Fitting a minibinder to an HPr domain

A binder for this site has to cover an oily patch while accommodating the charges around it. The target, an HPr domain-containing protein from Planctomycetota, presents valine, leucine and isoleucine side chains close to arginine, aspartate and glutamate. Burying the first group is generally favorable, while burying the second is costly unless a suitable partner replaces the lost water.

The target sequence is: MVEKTVTIQNAHGLHVRPATKLADLAGKFKSQVTIHKDGQDVAARSIIELLTLAAAQGTQLKIRAEGPDAAEAVDAIEKLVNARFGLD

The starting minibinder, 92 residues long, is: ESATMAFYKQALIDYAKEEGLKLNPEQLDGAEEEDLRKAMPDMIRRMIASGKVAGKEEDIMKPLKKVKKRNNLNKSKVDMDDVKSVIREALQ

Here is the predicted structure of the unmutated complex.
């Protein structure tokens, strides 16, 4: 299992556009990727579950991955989040 | 906003209310149709698992992936109306 902590940096938080970008990216990897917030775990491949996190700007999330490409998946998702999902 | 986008947005809102999920409608602001369309397979899969939608995921998902401009293939247009009807009935 690989894990990294990230902070939501885009102004509107984890709304449908970032959630879609995150889900698309997570779906490219073979590893199971979960996002953790305040005791809630969601599948990173699920746009609906990502939206239920309601993660605003400044929210810390844990990116967890398990599988053959787990390190690559976590790194790619961390970079996407730190780039503000290409928004703002 | 296309009629399809409006339908997908309302379907997500209705689904979240029905399931008791926390989803603020403002989280759908600024959406593109592709964003909402990509959320539909996930929603339908969840409705199949909960028993609200009968049938196989693969059969229901086909219309969401097809190109829609074949006049002599009214089936593509009917397939999209069928998908919307399935969603509408499941969310009644």
């Amino acid at each position: 299992m690989v894990e990294k902590t990230v902070t939501i940096q885009n102004a509107h938080g984890l709304h449908v556009r970032p959630a879609t970008k995150l889900a698309d990216l997570a779906g490219k990897f073979k590893s199971q990727v979960t996002i953790h917030k305040d005791g809630q775990d969601v599948a990173a491949r699920s746009i609906i579950e990502l939206l239920t996190l309601a993660a605003a700007q400044g929210t810390q999330l844990k990116i967890r991955a398990e599988g053959p490409d787990a390190a690559e998946a976590v790194d790619a998702i961390e970079k996407l989040v730190n780039a503000r999902f290409g928004l703002d | 906003e296309s009629a399809t986008m409006a339908f997908y947005k309302q379907a997500l809102i209705d689904y979240a209310k029905e399931e008791g999920l926390k989803l603020n409608p403002e989280q759908l602001d600024g959406a593109e149709e592709e964003d909402l369309r990509k959320a539909m397979p996930d929603m339908i899969r969840r409705m199949i698992a909960s028993g609200k939608v009968a049938g196989k995921e693969e059969d229901i998902m086909k219309p969401l992936k097809k190109v829609k401009k074949r006049n002599n293939l009214n089936k593509s247009k009917v397939d999209m109306d069928d998908v919307k009807s399935v969603i509408r009935e499941a969310l009644q």

All structures and binding effects here are computed; none come from measurements.

At the start, the binder's second helix lays D35, K38 and R46 against the target's oppositely charged R17, D24 and E49. A binder loop brings Q27 and L28 up to target V16, and several nonpolar side chains gather around target I48. Each mutant is made from the best design so far, the incumbent, and compared with it. Mutations are always in the binder.

The first mutant, L28→Y, changes a loop leucine that rests on target V16. After this mutation, the binder is predicted to bind more loosely, and the starting design stays. Tyrosine only grazes V16, and binder Q27 loses its hydrogen bond to the backbone of target L14. The larger ring may fit poorly enough to disturb the loop.

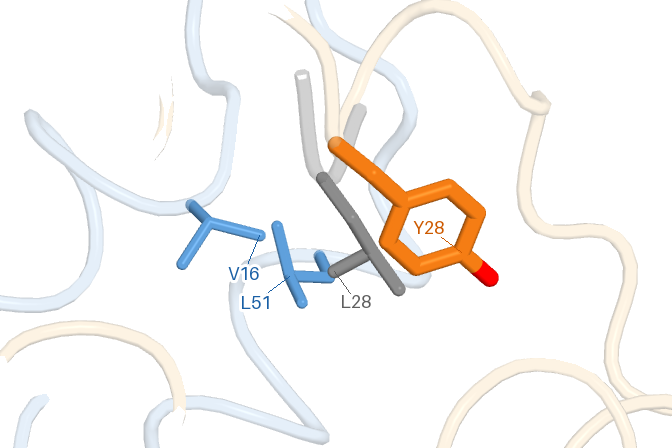
L28→Y beside target V16 and L51, with the old side chain in gray, the new one in orange and the target's residues in blue. Dashes in these pictures mark polar contacts in a single prediction; the description keeps to bonds found in a majority of the models.

D42→F replaces a second-helix aspartate that hydrogen bonds to target S46 and the backbone of target I48. Modelled in complex with the target, this variant is seemingly a weaker binder, and it is dropped. Phenylalanine lies against target R45, S46 and I47, but that contact probably cannot repay the lost hydrogen bonds.

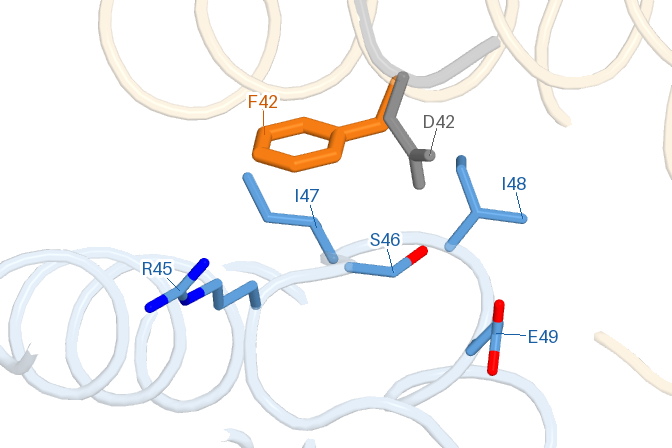
D42→F with target residues R45 through E49.

K52→S alters a loop lysine with no steady target contact. Once it is introduced, the predicted interaction strengthens, and this mutant becomes the incumbent. Serine makes no steady contact either, and binder D42 sits less snugly against target S46, so the contacts do not explain the gain.

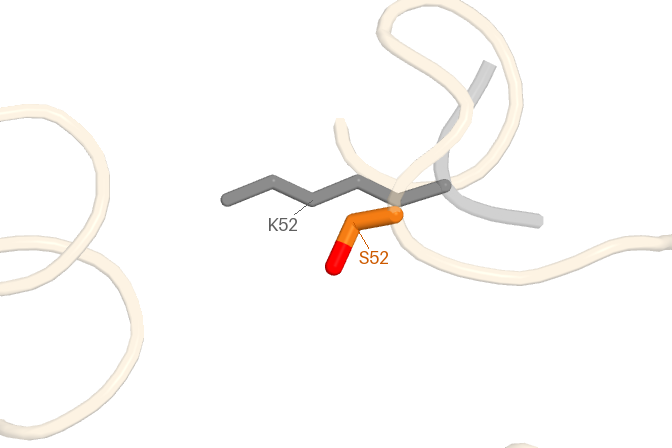
K52→S, with no target residue near enough to be drawn.

D35→E/R46→Y changes two second-helix residues: D35 touches target T20 and forms a salt bridge with R17, while binder R46 bonds to target S46 and pairs with E49. With both in place, predicted binding falls sharply, and neither is kept. No reliable bound arrangement emerges. Losing the positive charge facing E49 is a plausible cause, though this mutant cannot separate the two mutations.

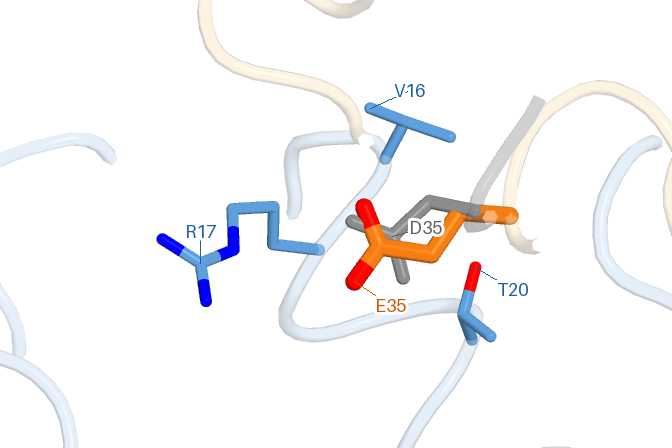
D35→E near target V16, R17 and T20.

Q27→R replaces a loop glutamine that hydrogen bonds to the backbone of target L14 and L51 and touches H15 and A54. The predicted effect is that binding gets weaker, so glutamine stays. Arginine bonds to the backbone of target H12 and A54 instead, while the main-chain bond to target V16 survives. The longer side chain seems to overshoot the partners that suit glutamine.

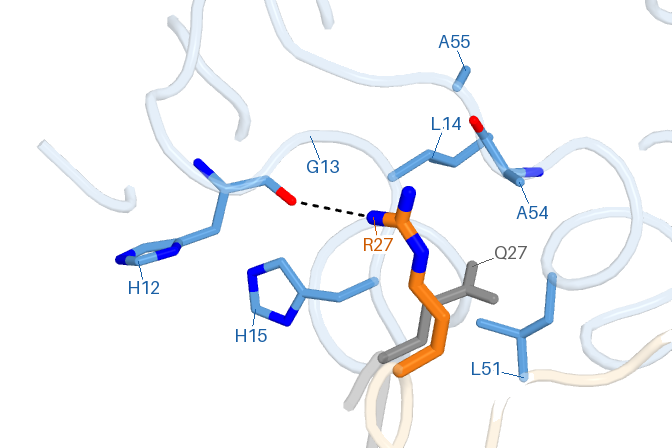
Q27→R among target residues including H12, L14, H15, L51 and A54.

D42→E/D59→A lengthens the aspartate bonded to target S46 and removes a third-helix charge that has no steady target contact. In the modelling, the pair appears to boost binding, and both mutations join the incumbent. E42 keeps the S46 bond and also bonds to the backbone of target I47 and I48. These residues begin a helix, where exposed backbone NH groups typically welcome a carboxylate. Glutamate's extra reach is an attractive explanation, although D59→A may contribute.

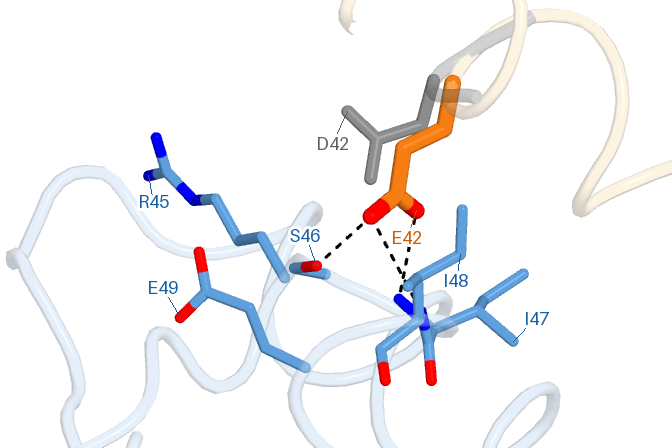
D42→E beside target S46, I47, I48 and their neighbors.

E42→K reverses the charge of that glutamate, bonded to target S46, I47 and I48. After this mutation, the binder is expected to bind far more loosely, and E42 is retained. The model finds no convincing placement for the binder. Lysine's amine cannot accept those hydrogen bonds, and a positive charge is probably unwelcome at the start of a helix.

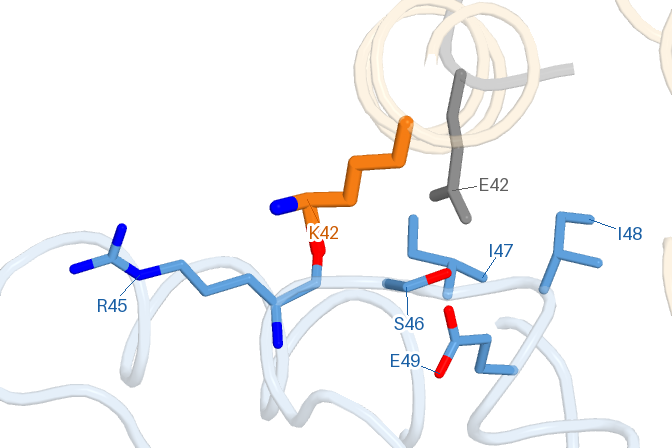
E42→K with target residues R45 through E49.

A6→L/D35→E changes a first-helix alanine without steady target contact and the aspartate leaning on target R17. The modelled variant is seemingly no different as a binder, so the incumbent stands. L6 finds no lasting partner. E35 gains a salt bridge with R17 and touches target T20, but binder K38 loses its contact with T20 and binder R46 its bond to target S46. These gains and losses may cancel. The tolerance for E35 also points to R46→Y as the likelier source of trouble earlier.

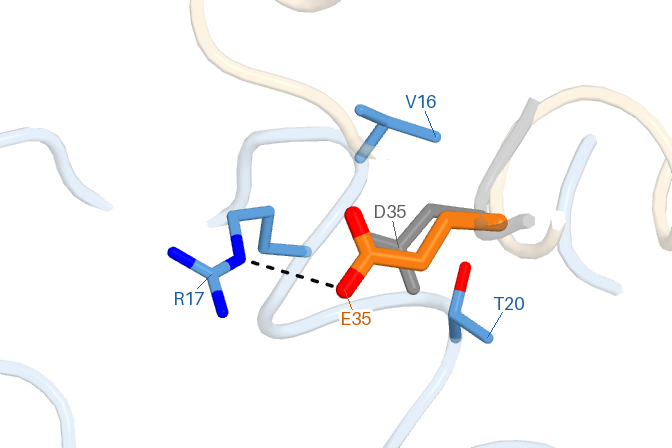
D35→E alongside target V16, R17 and T20.

L28→F/M43→L swaps the loop leucine on target V16 and a second-helix methionine on target I48. Once the pair is introduced, the computed interaction weakens, and it is set aside. Both new residues keep those partners, and binder L21 gains contact with target I48 and T52. However, binder K38 leaves target T20, and Q27 again loses its bond to target L14. The echo of L28→Y suggests that a ring here distorts the loop, though M43→L could share the blame.

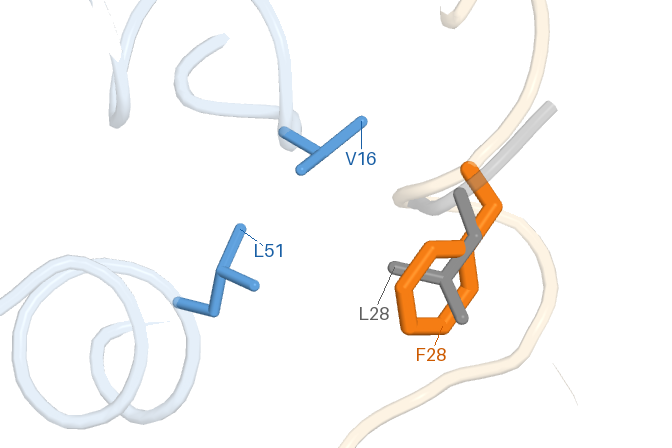
L28→F near target V16 and L51.

K38→W/A39→L enlarges neighbors on the second helix. The lysine touches target T20 and pairs with D24, and the alanine sits against target I47. With both mutations in place, predicted binding falls, and the incumbent holds. L39 reaches target I47 and I48, but W38 only brushes I47. Giving up the D24 salt bridge may cost more than the added nonpolar contact returns.

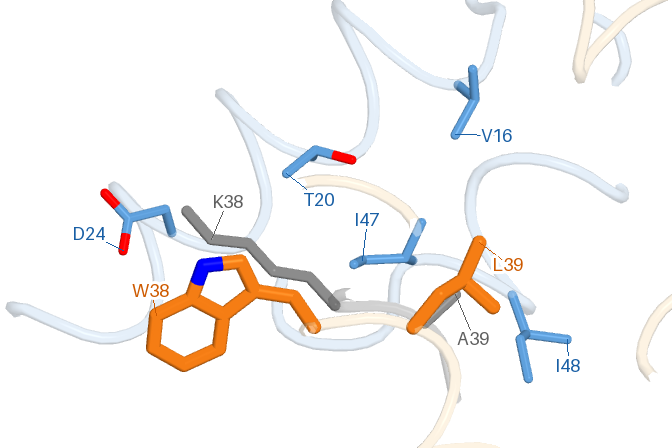
K38→W/A39→L with target V16, T20, D24, I47 and I48.

A39→E changes only the alanine against target I47. The expected effect is that binding gets much weaker, so alanine remains. There is no trustworthy complex to inspect, but pressing a charge against isoleucine would presumably strip away its water without offering a partner.

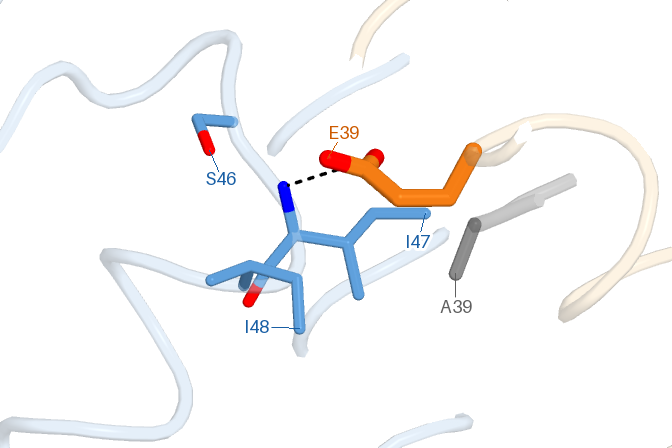
A39→E beside target S46, I47 and I48.

D35→E/P41→K lengthens the aspartate on target R17 and replaces a second-helix proline that has no steady target contact. In the predictions, this pair appears to boost binding greatly, and it becomes the incumbent. E35 forms a salt bridge with R17 and touches target T20, while K41 has no steady partner. Binder E42 settles against target I47, although binder L12, L23 and K38 lose some contact. Since E35 brought no gain alongside A6→L, proline removal may matter more: proline lacks the backbone NH that a regular helix uses.

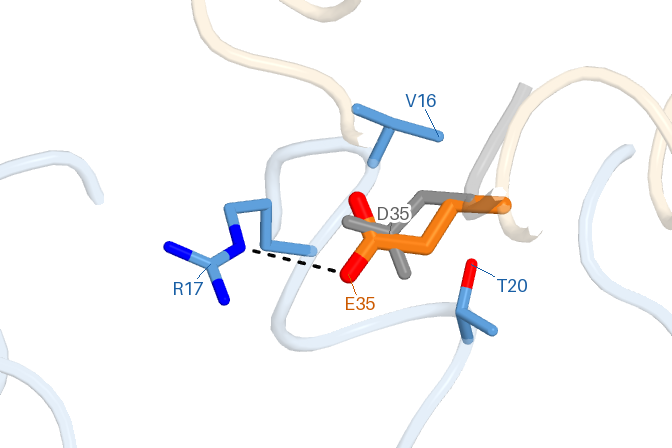
D35→E facing target V16, R17 and T20.

A39→L/R46→K alters an alanine that now only skims target I47 and I48, and the arginine that touches I48 and pairs with target E49. After these mutations, the binder is predicted to bind as before, and neither is adopted. L39 contacts target I47, I48 and L51, while K46 preserves the salt bridge. Position 39 apparently has room for leucine, which casts more suspicion on K38→W in the earlier pair.

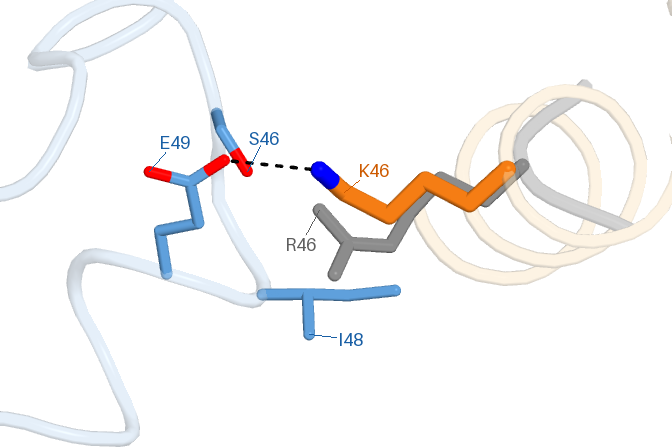
R46→K near target S46, I48 and E49.

G30→D/E42→I changes a loop glycine at the edge of target R17 and the glutamate bonded to target S46, I47 and I48. Modelled with the target, the variant is seemingly a far weaker binder, and it is discarded. D30 bonds to target H15 and touches R17. I42 still meets S46 and I48 but makes no hydrogen bonds to them. That loss fits the other results at position 42, though replacing a flexible glycine could also hurt.

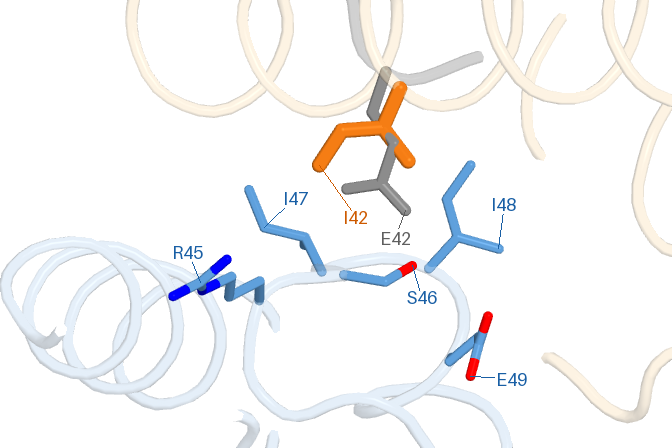
E42→I with target residues R45 through E49.

E35→D shortens the glutamate that touches target T20 and forms a salt bridge with R17. Once it is introduced, the predicted interaction persists essentially unaltered, and the incumbent keeps E35. Aspartate touches both residues without the salt bridge. Because this mutant retains K41 and holds its ground, the earlier large gain seems to belong mainly to P41→K, perhaps through the shape or stability of the helix.

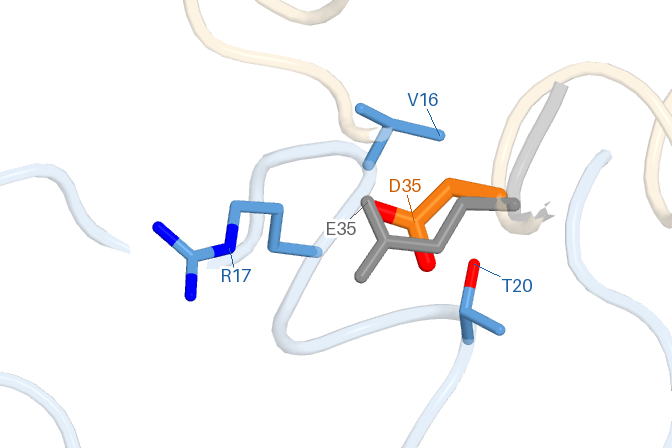
E35→D beside target V16, R17 and T20.

A31→W replaces a loop alanine in glancing contact with target V16 and R17. With it in place, computed binding falls steeply, so alanine stays. Tryptophan rests on V16, and binder L12 and L23 regain contact with target I48 and L51, respectively. These contacts do not explain the loss; the loop may simply accommodate bulk poorly.

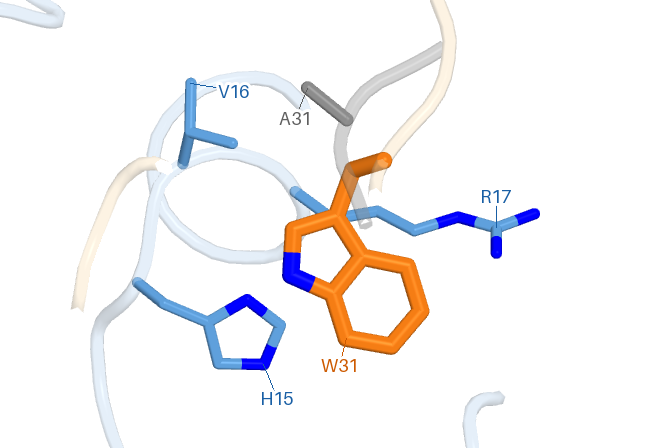
A31→W near target H15, V16 and R17.

L28→V/E35→Q shortens the leucine on target V16 and neutralizes the glutamate paired with target R17. The predicted effect is that binding gets much weaker, and the incumbent is unchanged. V28 scarcely reaches V16, and binder Q27 no longer nestles against target L51. Q35 touches target R17 and T20 without a salt bridge. E35→D lost that bridge at little predicted cost, so the shorter loop residue, the missing negative charge or both may be responsible.

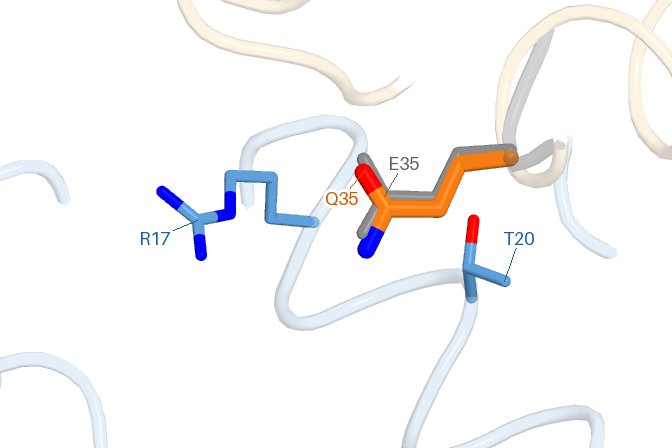
E35→Q with target R17 and T20.

K22→I/A31→V changes two loop residues in faint contact with the target, the lysine at L51 and T52 and the alanine at V16 and R17. In the modelling, the pair appears to compromise binding severely, and it is dropped. I22 only grazes target T52, while V31 sits against V16. As with tryptophan, a larger residue at 31 accompanies a large predicted loss, suggesting a need for something small, though K22→I is not tested alone.

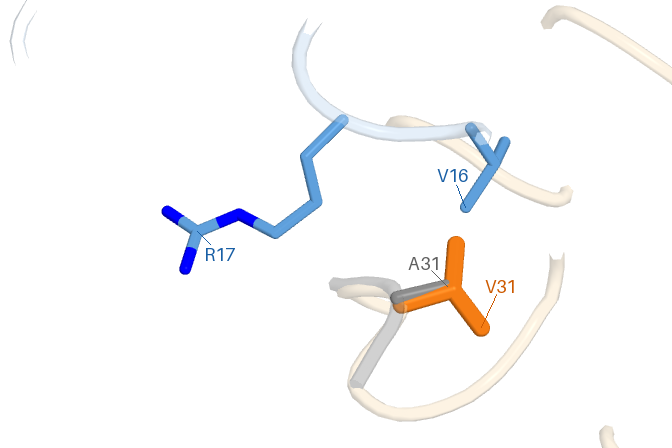
A31→V beside target V16 and R17.

The best design overall carries D35→E/P41→K/D42→E/K52→S/D59→A. It is predicted to bind far better than the start, with a confidently modelled interface. Its sequence is: ESATMAFYKQALIDYAKEEGLKLNPEQLDGAEEEELRKAMKEMIRRMIASGSVAGKEEAIMKPLKKVKKRNNLNKSKVDMDDVKSVIREALQ

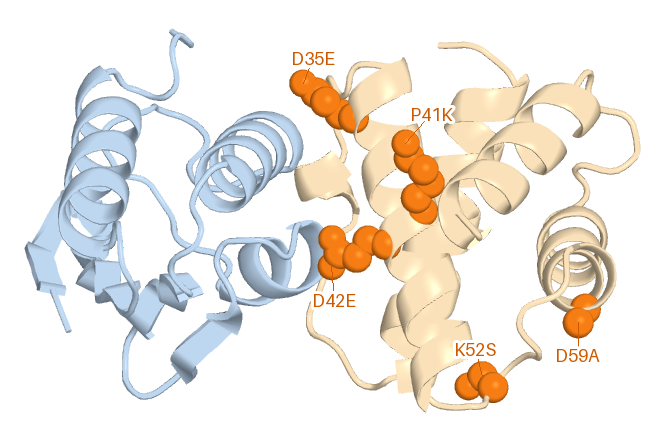
The final complex, with the target in pale blue, the binder in pale orange and the side chains that differ from the start as orange spheres.

The predictions favor a carboxylate at binder position 42, probably best as glutamate, to meet target S46 and the backbone of I47 and I48. Nonpolar or positive replacements there fare poorly. Along the same helix they favor complementary charges: either acid at 35 for target R17, lysine at 38 for target D24, and arginine or lysine at 46 for target E49, though this evidence comes mostly from paired mutations. Position 39, facing target I47, suits alanine and seems to tolerate leucine, but not glutamate.

In the binder's loop, the predictions favor glutamine at 27 for the backbone of target L14 and L51, leucine at 28 against target V16, and a small residue at 31. Rings at 28 and bulk at 31 are best avoided, even when they touch the target. Away from direct contact, they favor serine at 52 and lysine over proline at 41, so the residues that support this interface deserve attention alongside those that form it.